# Minibinder designs against a Reichenbachiella STAS/SEC14 domain-containing protein

Target sequence: MSSFYENEGFVTTHLDLSDKSMHIKWAKLSNDAVIEACCLAQIEQVKNGIVRMYLDVSDAVGVPTQERQKWFETVLFPAFSEHGLKVAVTILPSSAITKLASKKWVKTSSPFSFDMFEAQDLEAAKELAAGY

Starting binder sequence: SFSRMYIINSVIIMAAALDNYLKEKRKEGDEDAVEEASRLFEELLEAAENGDDDAFYDTYDKFVAILNQ

Backbone model:
């Protein structure tokens, strides 16, 4: 298991070079500086040939600030596109997916060169990413 | 105005955090916290559906205040 960023109590990461994927698991999303540092490390992995991203927030407490959410769209996602990321899957609790589905959310296609999906676990996430 | 992808990603992250918050507050028997957070999430979704960027921004900030304590 190859970690590329760690911050105890906030986030763990690992690479799976067999499928060129990075895995990020958040425990606590209430520190924007930790989020930024981890995301900058993710960009470096994409520069190094990572094409698949699994973002697990199923056990996370807290949320990024709104400024950090805007930073994802204006800085992070463009950098992922520039450096060749192909797919990102966010792993949520099943109950959160059900809650979103009850509102009949219509997801638009990604404006970036990578596709974005949601899944209830890693097995489902890998099925979504299989064709990338 | 906010892009559609920014809105969608914000709602997805909030749904996950809300789910974990509600589980903890139900265990504690804090029904007022459960009701308040559930109502705020409905407001967030309504603002997103209506394209009301000011309401979305304000509601998200209320969530940050509650969830990041």
């Amino acid at each position: 298991m190859s970690s590329f960023y760690e911050n105890e109590g906030f986030v763990t990461t690992h690479l799976d070079l067999s499928d060129k994927s990075m895995h990020i698991k958040w425990a606590k999303l209430s520190n924007d500086a930790v989020i930024e540092a981890c995301c900058l490390a993710q960009i470096e992995q994409v520069k190094n040939g990572i094409v698949r991203m699994y973002l697990d927030v199923s056990d996370a407490v807290g949320v990024p600030t709104q400024e950090r959410q805007k930073w994802f769209e204006t800085v992070l996602f463009p950098a992922f596109s520039e450096h060749g990321l192909k797919v990102a899957v966010t792993i949520l609790p099943s109950s959160a997916i059900t809650k979103l589905a009850s509102k009949k959310w219509v997801k638009t296609s990604s404006p970036f060169s990578f596709d974005m999906f949601e899944a209830q676990d890693l097995e489902a996430a890998k099925e979504l990413a299989a064709g990338y | 105005s906010f892009s559609r992808m920014y809105i969608i990603n914000s709602v997805i992250i909030m749904a996950a955090a809300l789910d974990n918050y509600l589980k903890e507050k139900r265990k504690e028997g804090d029904e007022d916290a459960v009701e308040e957070a559930s109502r705020l999430f409905e407001e967030l979704l309504e603002a997103a559906e209506n394209g009301d960027d000011d309401a979305f921004y304000d509601t998200y900030d209320k969530f940050v205040a509650i969830l990041n304590q």

All structures and outcomes here were computed, and none was measured in a laboratory.

1. The starting binder served as the first template, meaning the best design so far. S3E replaced a loop serine that hydrogen-bonded to target E73. Predicted binding was essentially unchanged. The glutamate found no steady partner, suggesting that the bond was dispensable.

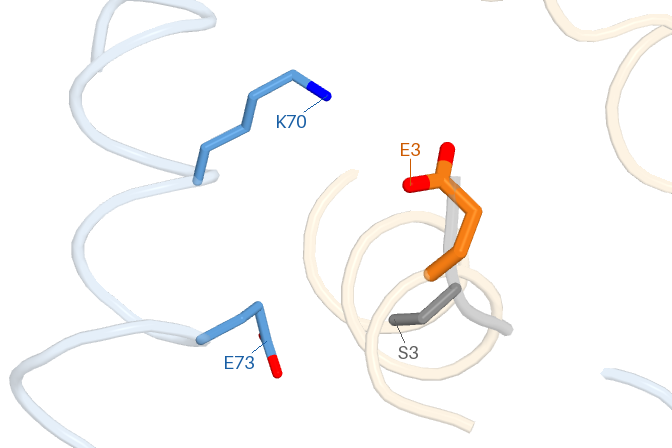
S3E beside target K70 and E73, with the old side chain gray, the new one orange and target residues blue. These views use one predicted model apiece and draw its polar contacts as dashes; some don't hold up in repeat predictions, and the text doesn't count them.

2. M5L/D19F/L45R changed the methionine against target S110, P111, F112 and M116, the aspartate at P93 and S95, and the leucine against K103 and W105. The set was predicted to be harmless. Binder L5 kept target F112 and M116, binder F19 lay against target S95, A96 and K99, and the arginine disengaged. New packing may have offset the losses.

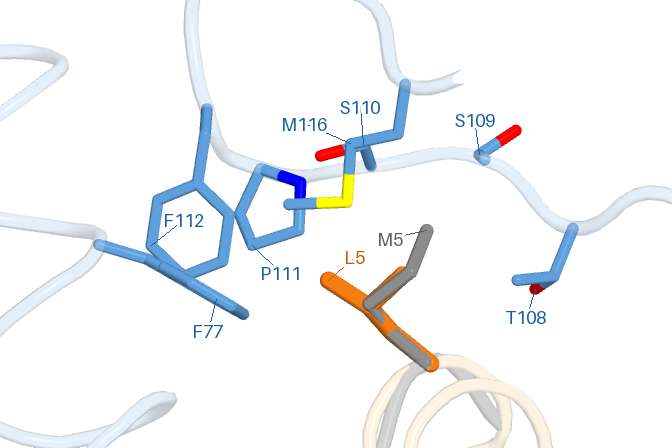
M5L near target S110, P111, F112 and M116.

3. Y57E/I66L altered two residues in helix 3, a tyrosine against target Q66 and an isoleucine without steady contact. The pair was predicted to strengthen binding, and this design became the template. Binder E57 retained the packing and backbone hydrogen bond to target Q66 and added a salt bridge to K70. That charge pairing was the likeliest cause, though neither replacement was tried alone.

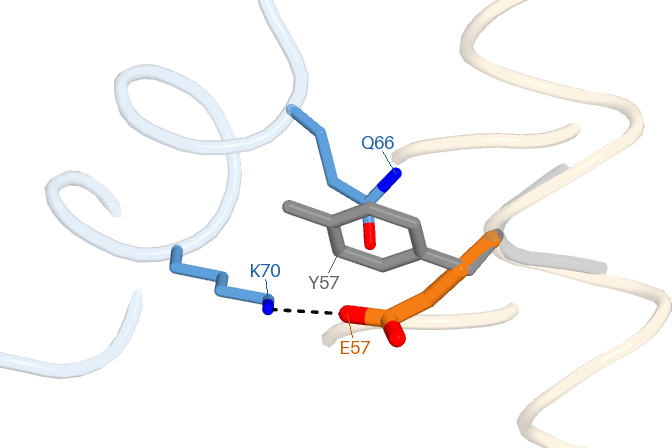
Y57E with target Q66 and K70.

4. E49V replaced a helix 2 glutamate that grazed target K103. The design came out level with the template in the prediction. Valine only brushed target W105, so neither side chain seemed to contribute much.

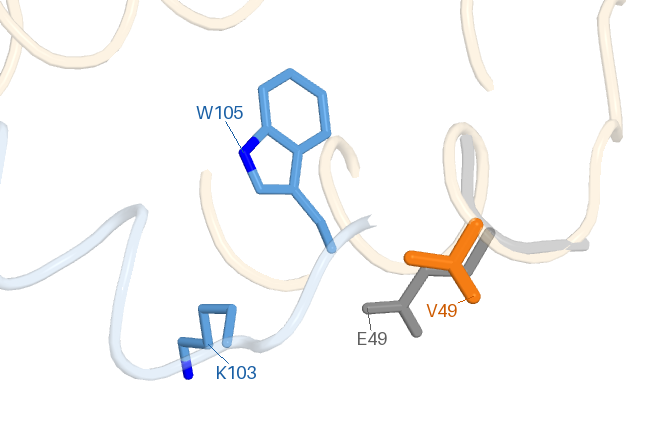
E49V beside target K103 and W105.

5. A16L/F41W/E42K changed an alanine lightly touching target V57, L92, P93 and A96, a phenylalanine against K99, and a glutamate paired with K103. Together they were predicted to destabilize the complex severely. Leucine met target V57, S58 and P93, and tryptophan kept K99, but the salt bridge disappeared. Crowding at binder position 16 or repulsion between lysines could have been responsible.

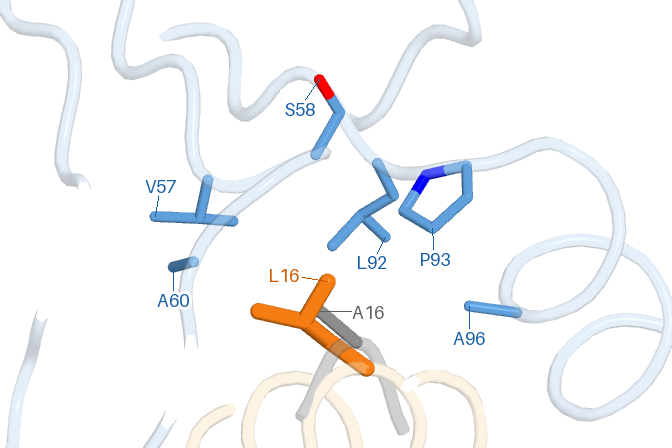
A16L among target V57, S58, L92 and P93.

6. F2I exchanged a loop phenylalanine resting on target K70. By the model, binding was about as likely as before. Isoleucine made no lasting contact, so the ring's packing probably mattered little.

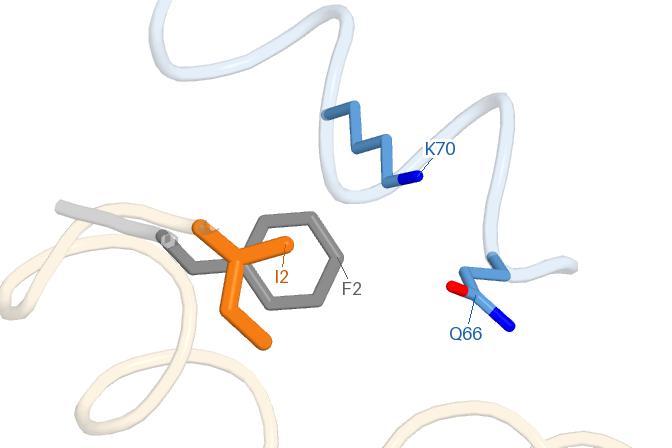
F2I near target Q66 and K70.

7. S3N/V11S/A15W altered residues that contacted target E73, W105 and L100, respectively. This design came out behind in the prediction. Asparagine lost target E73, serine stayed against W105, and tryptophan spread across K99, L100 and K103. The bulky ring may have shifted helix 1, or the polar serine may have suited its aromatic neighbor poorly.

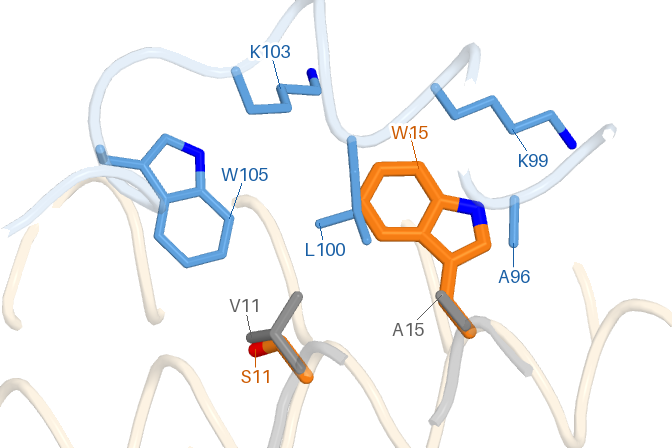
A15W and V11S with target K99, L100, K103 and W105.

8. E42D/Y60H shortened the acid paired with target K103 and replaced a tyrosine spanning target P64, T65, Q66 and Q69. Predicted stability hardly moved. Aspartate kept the salt bridge, while histidine held target Q66 and Q69 but lost the hydrogen bond to the P64 backbone. The remaining contacts apparently sufficed.

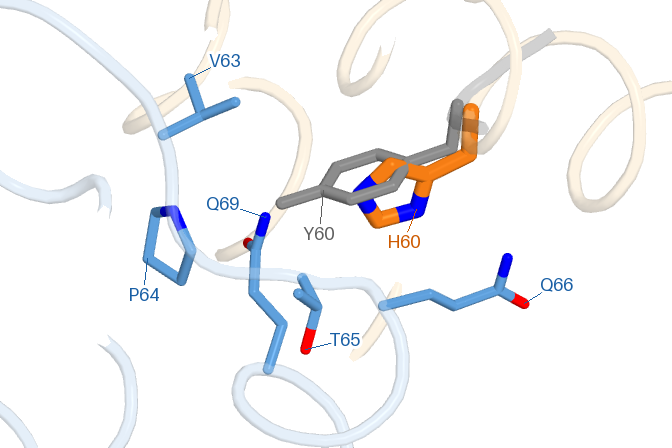
Y60H beside target P64, T65, Q66 and Q69.

9. I12V/D19T/N20T changed three helix 1 residues, the first against target L92 and E118, the second at P93 and S95, and the third bonded to the S58 and A60 backbone. The combination was predicted to be harmless. Valine remained well packed, binder T19 lost the bond to target S95, and binder T20 kept the one to target A60. These modest changes in size seemed to preserve the fit.

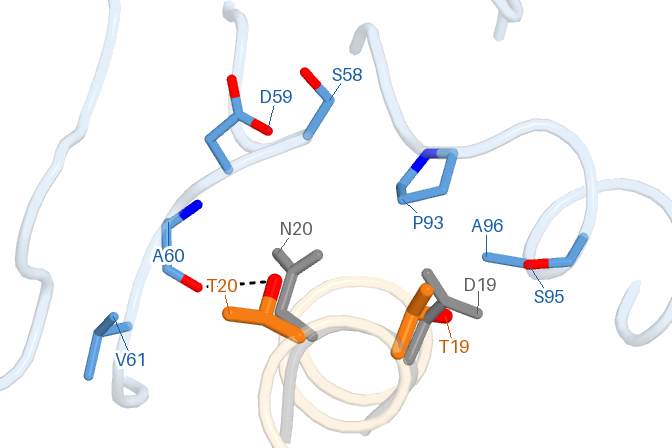
N20T and D19T near target S58, A60, V61, P93 and S95.

10. Y6I removed a tyrosine that hydrogen-bonded to target Q66 and lay along Q69 and K70. The design finished neither ahead nor behind in the prediction. Isoleucine settled against target Q69, F72 and E73, perhaps compensating for the loss of both that bond and binder E57's salt bridge.

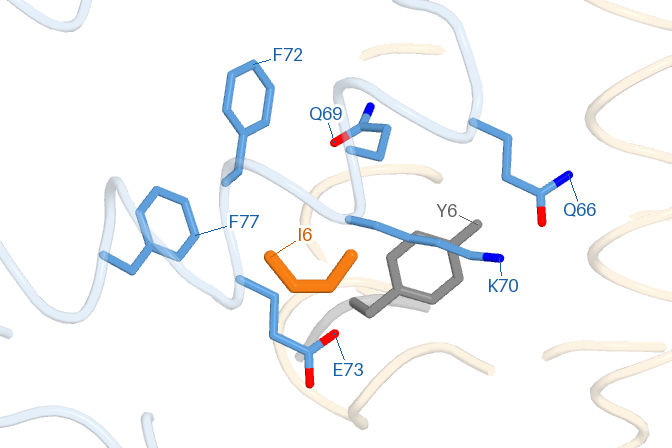
Y6I among target Q66, Q69, K70, F72 and E73.

11. A17Y/N20A/E57T replaced an alanine close to target A60, G62 and V63, the asparagine bonded to the S58 and A60 backbone, and the glutamate paired with K70. The set was predicted to weaken binding greatly. Tyrosine covered target V61, G62 and V63, but the asparagine's hydrogen bonds and the salt bridge were gone. Those losses, or a large ring pressed against the target loop, could have explained the drop.

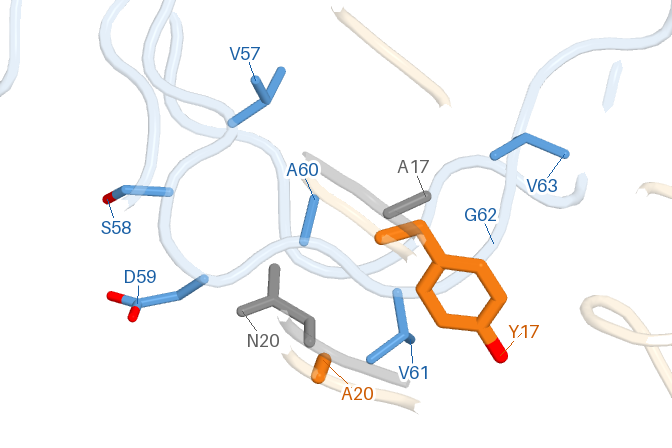
A17Y and N20A along target V57 through V63.

12. A15L enlarged the helix 1 alanine facing target L100. Predicted binding stayed about the same. Leucine also reached target A96 and K99, while binder L18 lost its contact with that lysine, possibly an even trade. There appeared to be room for a medium side chain.

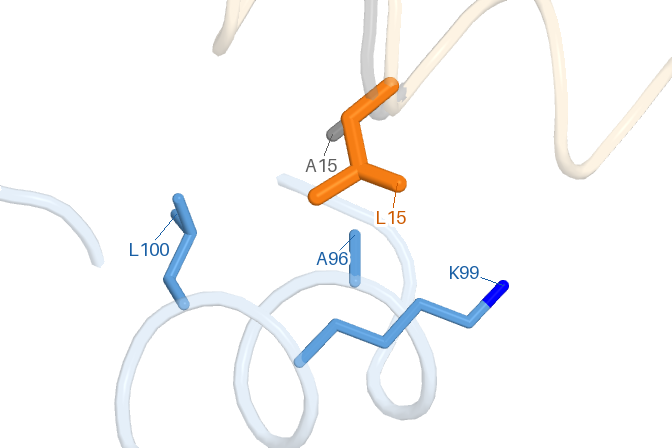
A15L with target A96, K99 and L100.

13. D19H replaced the aspartate that rested on target P93 and hydrogen-bonded to S95. The design was more likely to bind, by the model, and became the template. Histidine kept both contacts. Elsewhere, binder R4 bonded to the target W105 backbone, and binder I8 and I12 gained target V106 and L100, respectively. Shedding the negative charge while retaining the hydrogen bond may have seated helix 1 better.

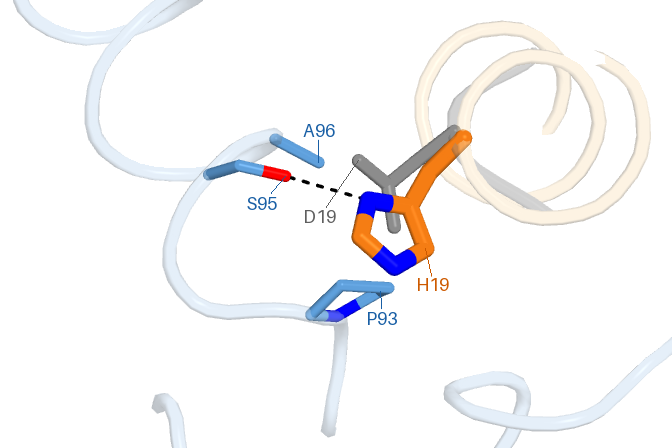
D19H beside target P93, S95 and A96.

14. I7M/E49F/L67R changed an isoleucine grazing target W105, a glutamate lying against that same ring, and a leucine brushing target G62 and V63. The design fell far behind in the prediction. Neither methionine nor phenylalanine held a contact, and arginine only skimmed target V61 and G62. Binder R4 and I8 lost their hold on target W105, V106 and T108. Disturbance there, or a charge beside the nonpolar target loop, may have been costly.

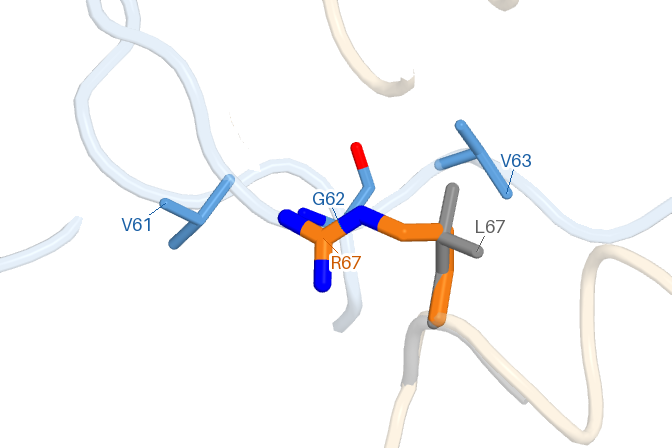
L67R near target V61, G62 and V63.

15. L45K/L67E put charges in place of two leucines, one against target W105 and one near G62 and V63. The pair was predicted to be very harmful. Lysine still lay on target W105 and glutamate scarcely reached G62, while binder R4 and I8 lost the same contacts as in design 14. Since L45R had been tolerated in design 2, suspicion fell on charge at binder position 67, although no design isolated it.

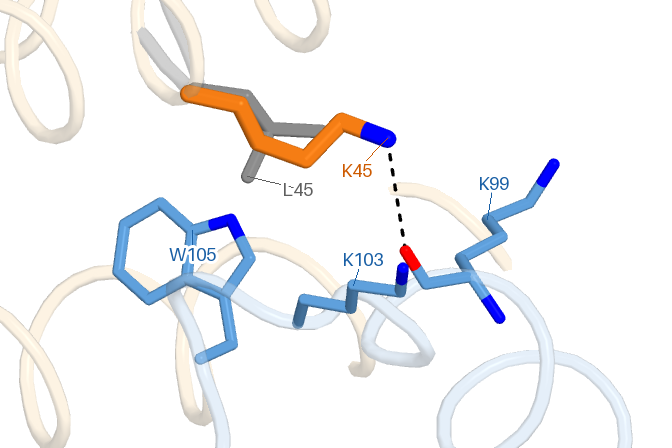
L45K with target K99, K103 and W105.

16. M5F/Y21F replaced the methionine against target S110, P111 and M116 and a tyrosine with no steady partner. The modelled complex was about as stable as before. Binder F5 spread over target E73, F77, P111, F112 and M116, while binder F21 remained unengaged. As with leucine earlier, this largely hydrophobic patch seemed to accept a different shape without rewarding it.

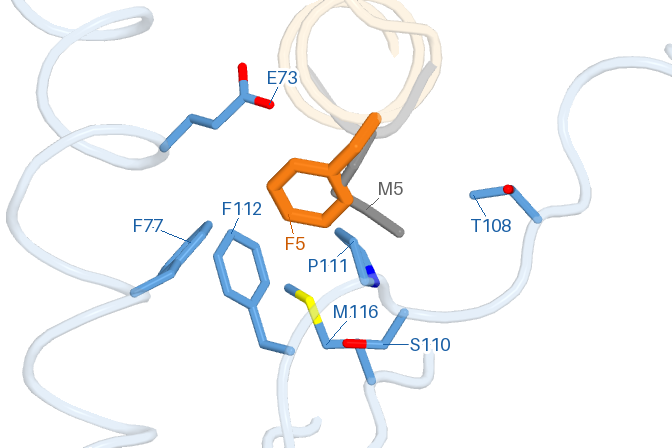
M5F among target E73, F77, P111, F112 and M116.

17. F2L/L18H/V64A altered the phenylalanine on target K70, a leucine without steady contact, and a valine lightly touching target V63, P64 and T65. The replacements were predicted to stabilize the complex and were carried into the template. None of the new side chains made a firm contact, but binder I13 and L67 gained packing against target V63. The smaller alanine may have let helix 3 settle closer, though the contacts did not single out a cause.

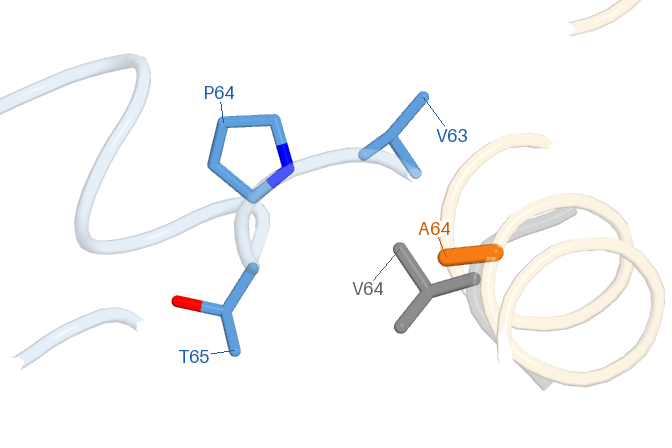
V64A beside target V63, P64 and T65.

18. H19S shrank the histidine at target P93 and S95. It made no clear difference to predicted binding, and the template stood. Serine kept both contacts, suggesting that an uncharged hydrogen-bonding group mattered more than the ring. Phenylalanine and threonine, tried earlier in combinations, had lacked that bond.

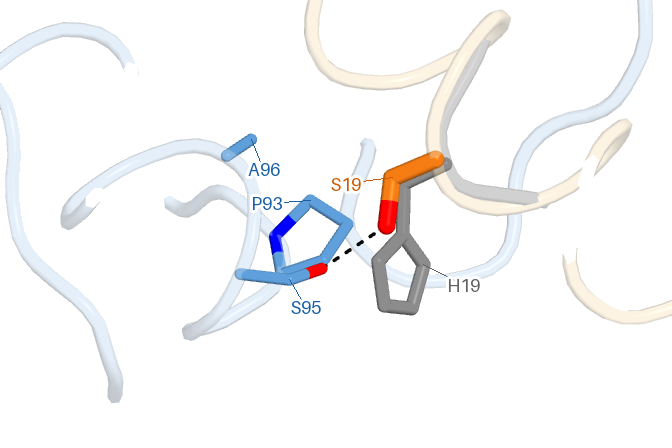
H19S with target P93, S95 and A96.

Design 17 was the best overall. It carried F2L/L18H/D19H/Y57E/V64A/I66L and came out far ahead of the start in the prediction, with a confidently modelled interface.

Final sequence: SLSRMYIINSVIIMAAAHHNYLKEKRKEGDEDAVEEASRLFEELLEAAENGDDDAFEDTYDKFAALLNQ

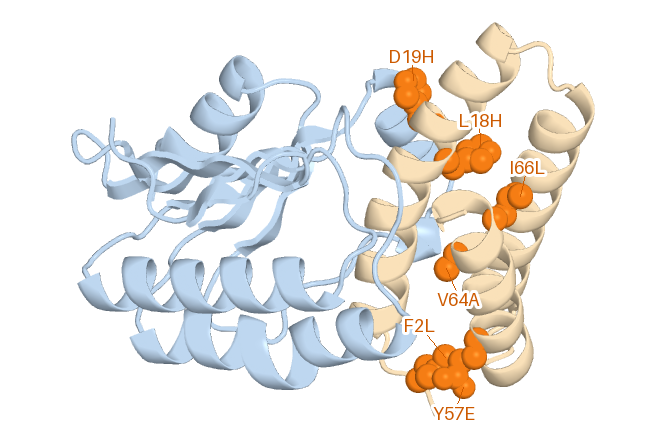
The whole final complex, with the target pale blue, the binder pale orange and side chains that differ from the start as orange spheres.

The predictions favored a hydrophobic face on helix 1, with binder M5, I8, V11, I12, I13 and M14 covering target M116, V106, W105, L92, L100, V57 and V63. Binder L45 and A48 added packing on target W105. Polar contacts surrounded this core, including binder N20 to the target S58 and A60 backbone, and binder Y60 and D61 around target Q66. The preferred designs had histidine or serine at binder position 19 to bond with target S95, glutamate at binder position 57 to pair with target K70, and alanine at binder position 64, though the latter two arrived with other replacements.

Binder positions 2, 3, 5 and 6 tolerated variation, and position 15 accepted leucine. The predictions argued against charge at binder position 67, bulky residues at 16 and 17, tryptophan at 15 alongside serine at 11, lysine at 42, and removing the polar side-chain contacts of 20 and 57 together. Each of these cautions came from combined replacements, so the cost of any single one remained uncertain.